The target is a BrnT family toxin from Betaproteobacteria: MSSLFDFGWDEHKARTNLSKHGVSFQLATSVFRDSLSMTIFDDKHSEHETRWVTLGRAENGQLLVVVHTTEEISATELHIRIISARRADRDEARNYEEVPR

The starting binder is a nanobody, numbered sequentially along its chain: QVQLQESGGGLVQAGGSLRLSCAASEHNSSIQTLGWFRQAPGKEREFVAAIIRRDGRTYYADSVKGRFTISRDNAKRTQYLQMSSLKPEDTAVYYCAAKYNINLLDLPEAYVYWGQGTQVTVSS

Backbone model:
Amino acid sequence: MSSLFDFGWDEHKARTNLSKHGVSFQLATSVFRDSLSMTIFDDKHSEHETRWVTLGRAENGQLLVVVHTTEEISATELHIRIISARRADRDEARNYEEVPR
Amino acid sequence: QVQLQESGGGLVQAGGSLRLSCAASEHNSSIQTLGWFRQAPGKEREFVAAIIRRDGRTYYADSVKGRFTISRDNAKRTQYLQMSSLKPEDTAVYYCAAKYNINLLDLPEAYVYWGQGTQVTVSS
Repeated sequence: MSSLFDFGWDEHKARTNLSKHGVSFQLATSVFRDSLSMTIFDDKHSEHETRWVTLGRAENGQLLVVVHTTEEISATELHIRIISARRADRDEARNYEEVPR
Repeated sequence: QVQLQESGGGLVQAGGSLRLSCAASEHNSSIQTLGWFRQAPGKEREFVAAIIRRDGRTYYADSVKGRFTISRDNAKRTQYLQMSSLKPEDTAVYYCAAKYNINLLDLPEAYVYWGQGTQVTVSS
């Protein structure tokens, strides 16, 4: 892994997200080291900024769904703002596990 | 399963141009990044270029910036690498690749699907 990540978030949202979903934004950052993670464009919430949804495995083994922006990208550097994070549901977990290899 | 197939490789003189194509066998809406890598004999597979399928942003290795252009046609399930001002050091097998996320663009192990490769040889 050679990529550099610069993570940011609103601390109030991080606290609310932890209370609501039991997932810290710090844990959510580890999803971006999962080379098998899946990222899609968030059509519902991208009217005023580009939002992405990444489904990936965190360092503690949990499969998470992370809503985020990406403000600056190079081949080796990514600036990420985390908006929310939660555990994947059963269908999302199946989608992740069914990735062809 | 998505299968990728390159075409357009061949022999070209230094200073020349060549256009590589990479066709996918089926649609896969989970694929978010399309890329090109190359491998010269005795060397590791090296990142060349990537394009984010949804928004068209492009990224290039320093060695090819200003000479190569990656593009895609989502309707045709095809990506392209336009190579100009070719040099003998561009000689390699070129591979197209695809993956599910928008990070780790230069890491071959992050790519899920690979083509079989097409030879590009640049003579002096």

All structures and changes in binding described here are predictions, not measurements.

In round 1 the starting design is the incumbent, or best so far. What does D55→R/Y59→M/L107→Y do to it?

Result: Predicted affinity decreases sharply. In the incumbent, CDR2 residue Y59 packs against target S74 and A75, while D55 only grazes target W52 and CDR3 residue L107 grazes target M1 and S2. The variant has no reliable pose, so its contacts are unknown and the swaps are dropped.

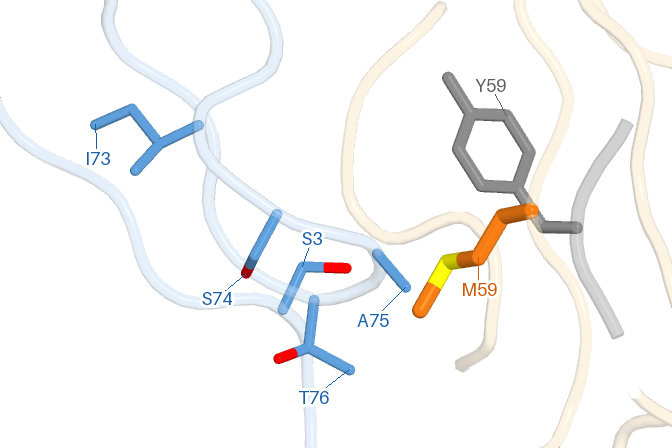
Y59→M near target S74 and A75, with the old side chain gray, the new one orange and target residues blue. The close-ups each come from a single predicted structure, whose polar contacts are dashed; a bond that most other predictions lack is treated as absent in the text.

How does R57→I/L104→W/V112→W fare in round 2?

Result: It is predicted to be very damaging. R57 in CDR2 brushes target W52 and T70, and in CDR3, L104 rests on target S35 and V112 on target R101. Two bulky tryptophans may be hard to accommodate, but the variant's placement is too uncertain to tell.

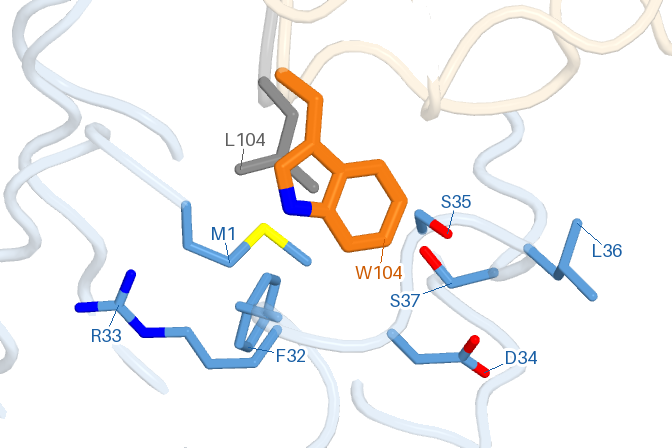
L104→W, superimposed on the incumbent's pose, near target F32 through S37.

What follows from Y59→D/D106→Y/Y113→K in round 3?

Result: The variant is a far poorer predicted binder, with no dependable pose. The swaps remove the Y59 ring from target S74 and A75, and the CDR3 carboxylate of D106, which hydrogen-bonds to target S2 and lies against T76. Binder Y113 only skims target P100, so the other losses may matter more.

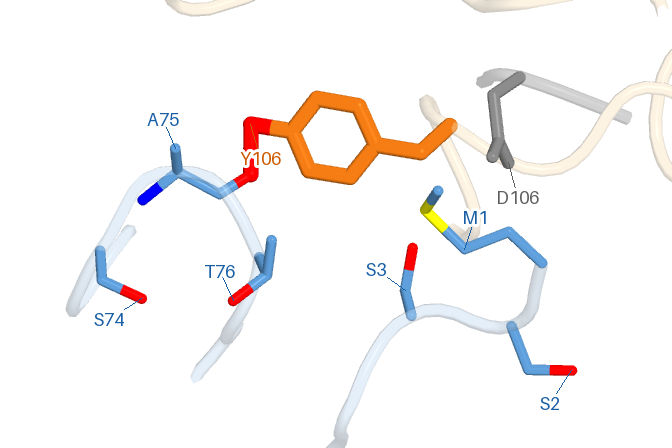
D106→Y beside target S2, S3 and T76.

Round 4 tries Q32→T/R54→Y/I102→V, one swap in each CDR. What happens?

Result: The combination is predicted to be very harmful. All three original residues pack against target W52. Q32 also hydrogen-bonds to the target's T39 backbone, R54 meets target F41 and forms a salt bridge with D43, and I102 touches target T39 and T70. Shorter threonine and valine might fall short of these partners, though no trustworthy pose confirms it.

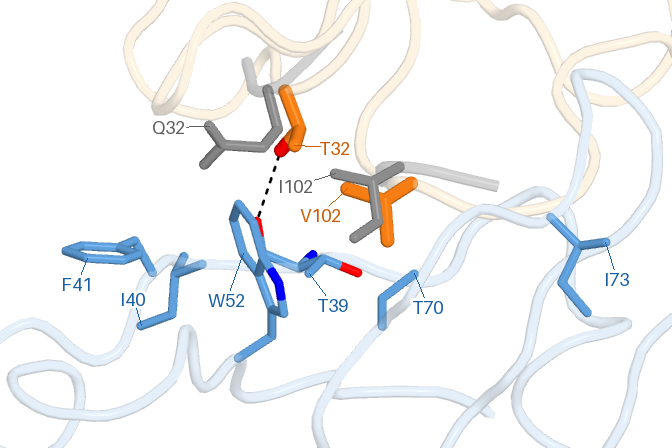
Q32→T and I102→V near target T39, W52 and T70.

What is the effect of R54→I/Y59→M/L105→R in round 5?

Result: Predicted affinity falls steeply, and the complex cannot be modelled with confidence. Isoleucine cannot keep R54's salt bridge to target D43, Y59 again loses its ring, and a charge replaces the CDR3 leucine lying against target A75. Any of these could contribute.

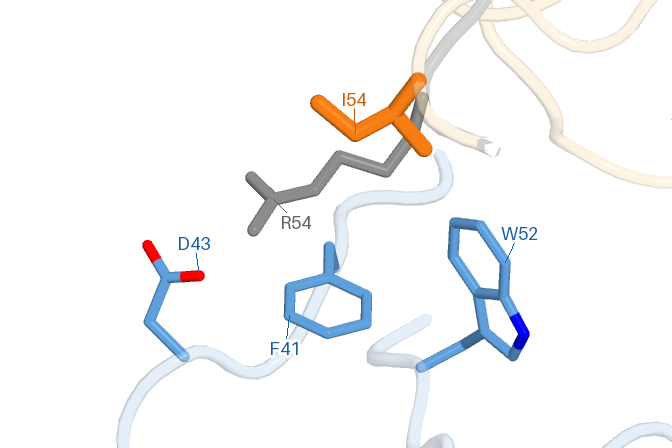
R54→I, superimposed on the incumbent's pose, near target F41, D43 and W52.

Round 6 makes the single swap D55→S. How does it compare?

Result: It is predicted to be harmful, though less severely than the earlier swaps. D55 makes only glancing contact with target W52, and the serine variant has no secure pose. So faint a contact does not explain the drop.

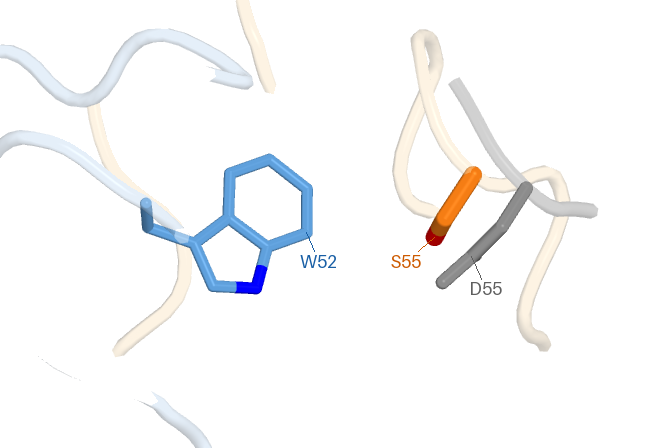
D55→S beside target W52.

What does Y100→L do by itself in round 7?

Result: It makes a much poorer predicted binder. CDR3 residue Y100 packs against target M38 and V99, and its backbone hydrogen-bonds to that of target T39. Leucine is hydrophobic too, yet no convincing pose emerges, suggesting that this design depends on the tyrosine.

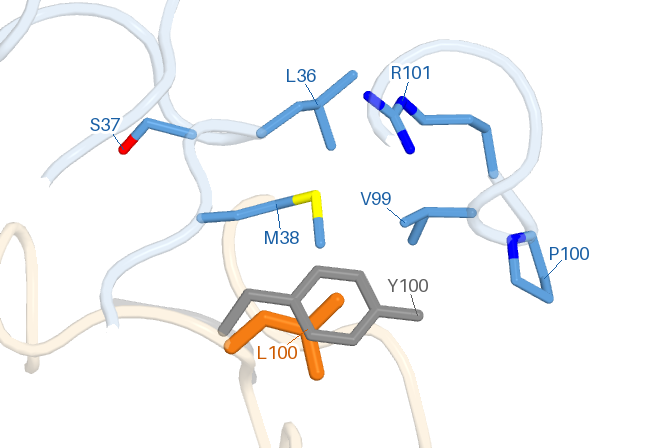
Y100→L near target M38, V99 and P100.

Round 8 changes CDR3 with Y100→I/L104→F/L105→H. What is the outcome?

Result: Predicted affinity decreases greatly. The original side chains meet target M38 and V99, S35, and A75, respectively. With all three replaced, the binder's position is unresolved and the cause cannot be narrowed down.

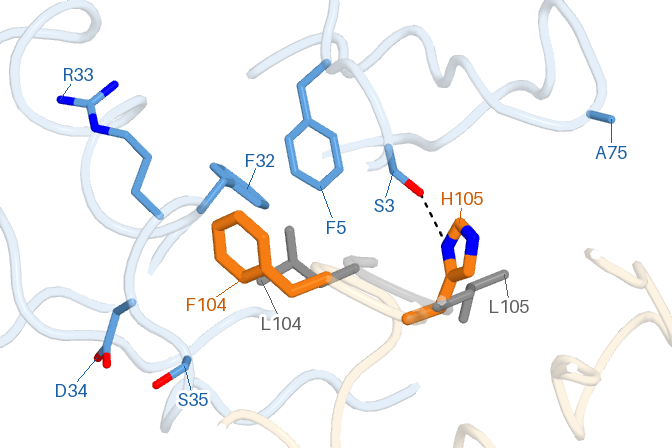
L104→F and L105→H near target F5, S35 and A75.

How does R54→V/D55→N/Y100→L perform in round 9?

Result: It is predicted to be damaging, but less so than Y100→L alone. Valine cannot form the salt bridge to target D43, and the tyrosine leaves target M38 and V99. The CDR2 swaps seem to soften the loss, although the pose remains uncertain.

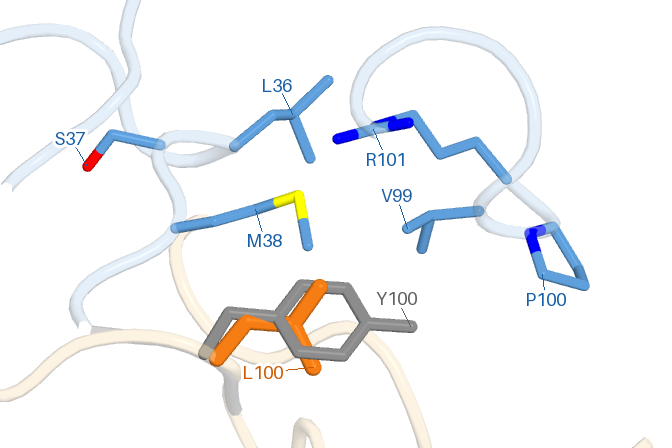
Y100→L with target L36 through M38 and V99 through R101.

What comes of Y59→I/N103→L/D106→L in round 10?

Result: These swaps are predicted to be strongly harmful, and they yield no credible pose. In CDR3, N103 hydrogen-bonds to the target's F32 backbone and D106 to target S2, which leucine side chains cannot do. The Y59 ring also leaves target S74 and A75, so no single loss can be blamed.

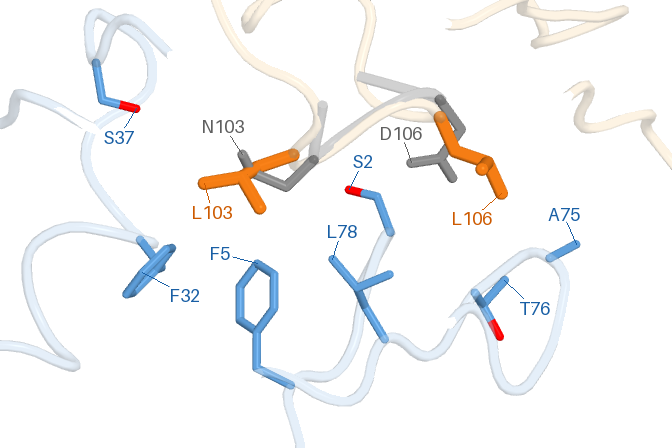
N103→L and D106→L near target S2, F5, F32 and T76.

Round 11 tests Y100→S/L104→I/L107→I. Where does that leave the binder?

Result: Its predicted affinity drops a long way. The isoleucine swaps are chemically mild, at positions touching target S35 and brushing the target's N-terminus. Small, polar serine in place of the ring against target M38 and V99 is the likelier problem, but there is no firm pose to check.

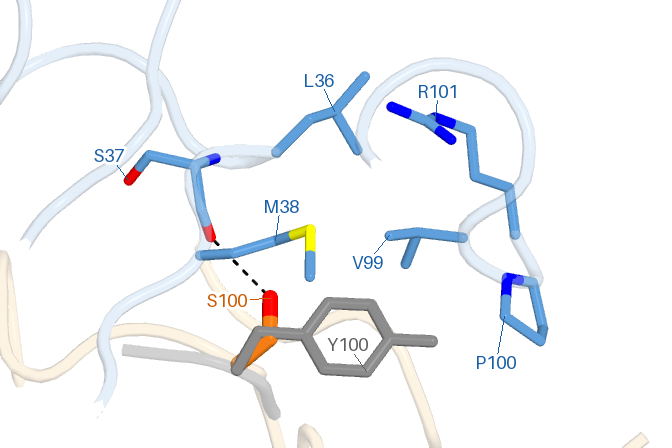
Y100→S near target M38 and V99.

What does R54→G/Y100→L/A110→N bring in round 12?

Result: Predicted affinity increases, and this variant becomes the incumbent. L100 keeps the packing against target M38 and V99 and the backbone bond to T39. In CDR3, N110 settles against target S35, which alanine only grazed, while binder L104 loses that contact. G54 gives up the salt bridge to target D43 and just brushes F41 and W52.

Since Y100→L alone was damaging, its effect evidently depends on the other swaps. Glycine may let CDR2 sit differently, or N110 may steady CDR3, but neither is tested separately.

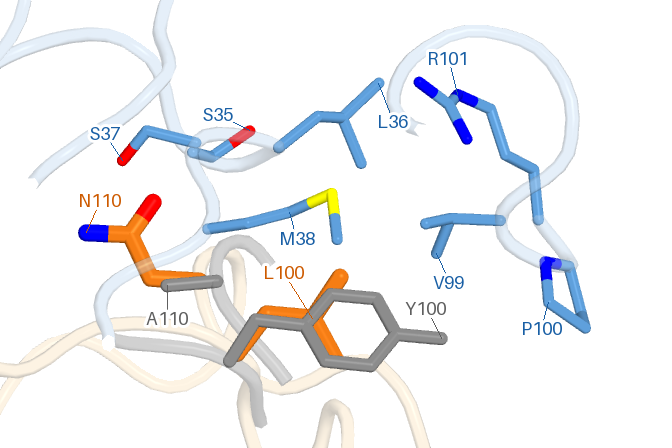
Y100→L and A110→N near target S35, M38 and V99.

Round 13 applies D55→N to this incumbent. What changes?

Result: The swap is predicted to be advantageous and is carried forward. D55 now lies against target F41 and W52, and asparagine keeps only the W52 contact. Elsewhere, binder Y59 gains packing against target S74, and binder L105 gains a backbone hydrogen bond with target A75. A neutral amide may suit this aromatic surface better than a charge. Neutrality alone seems insufficient, since serine was harmful in the starting design.

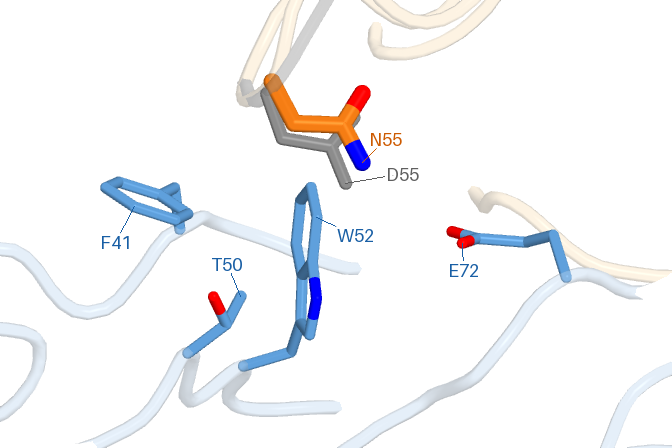
D55→N near target F41, W52 and E72.

How does G54→R/N55→S/L105→V fare in round 14?

Result: It is a far poorer predicted binder and is discarded. The swaps restore a long side chain near target F41 and W52, remove the amide resting on W52, and shorten the leucine against target A75. With no reliable pose, there is no sign that the old salt bridge returns.

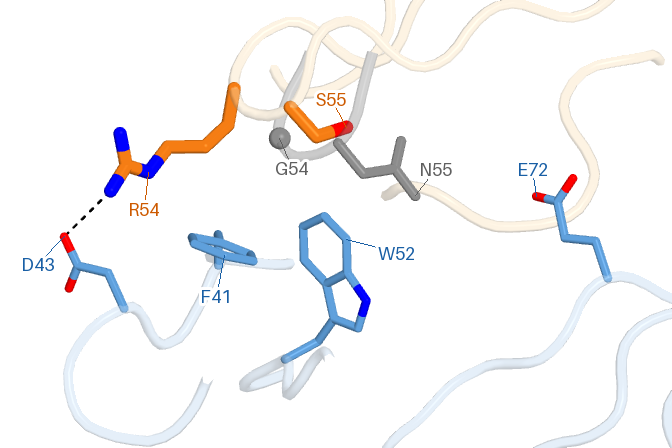
G54→R and N55→S near target F41, D43 and W52.

What about K99→T, in CDR3, in round 15?

Result: It is predicted to be highly damaging, so the lysine stays. Neither side chain touches the target consistently, and contacts offer no explanation. K99 may support the shape of the loop.

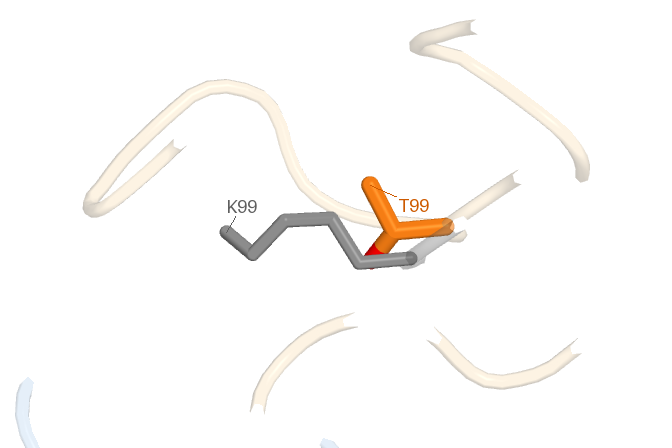
K99→T, with no target residue close enough to be drawn.

What does G54→S/N103→F/L107→D do in round 16?

Result: The set is predicted to be helpful, giving a new incumbent. N103 touched target F5 and hydrogen-bonded to the F32 backbone. Phenylalanine gives up that bond and nestles among target F5, F32, H68, L78 and I80, a largely hydrophobic pocket well suited to a ring. S54 packs against target F41 and W52, which glycine only skimmed, and D107 loses leucine's faint touch on target S3.

Binder N101 gains a hydrogen bond to the target's D34 backbone, while binder F47, I52 and Y59 lose packing against target A75, W52 and S74, respectively. Filling the pocket plausibly drives the gain, but F103 is never tested alone.

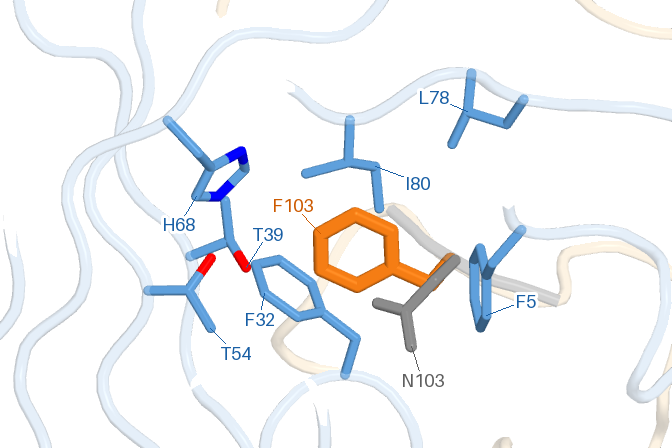
N103→F among target F5, F32, H68, L78 and I80.

The best design overall comes from round 16. It carries R54→S/D55→N/Y100→L/N103→F/L107→D/A110→N, has a confidently modelled interface, and is a far better predicted binder than the start: QVQLQESGGGLVQAGGSLRLSCAASEHNSSIQTLGWFRQAPGKEREFVAAIIRSNGRTYYADSVKGRFTISRDNAKRTQYLQMSSLKPEDTAVYYCAAKLNIFLLDDPENYVYWGQGTQVTVSS

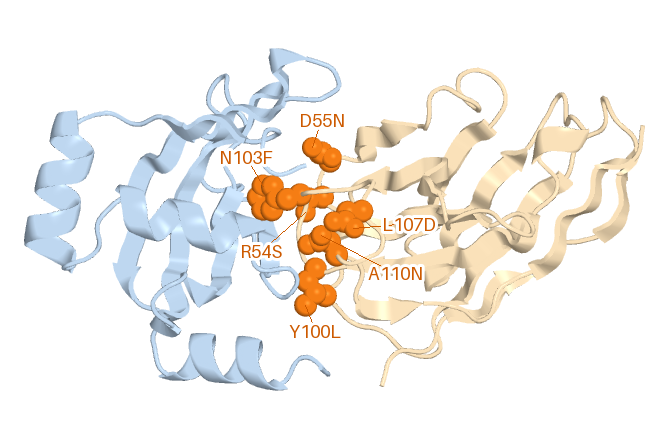
The final complex, with the target pale blue, the binder pale orange and side chains that differ from the start as orange spheres.

For this target, the predictions favor an interface centered on CDR3. Binder position 100 offers a hydrophobic side chain to target M38 and V99 and a backbone bond to T39. N101 supplies hydrogen bonds to target D34 and S37, I102 covers target T39 and W52, and an aromatic ring at 103 fills the pocket around target F5 and F32. Binder L104 adds packing against target F5, and N110 against S35.

Outside CDR3, the favored design has a small residue at 54 and asparagine at 55 against target W52, Q32 bonded to the target's T39 backbone, and R57 and Y59 making a salt bridge and a hydrogen bond with target E72.

The predictions argue against threonine at 99, serine at 55, and leucine at 100 without its accompanying swaps. Replacing Y59 or L105, or putting tyrosine, isoleucine or valine at 54, also fares poorly, though only in combinations that leave the individual effects uncertain.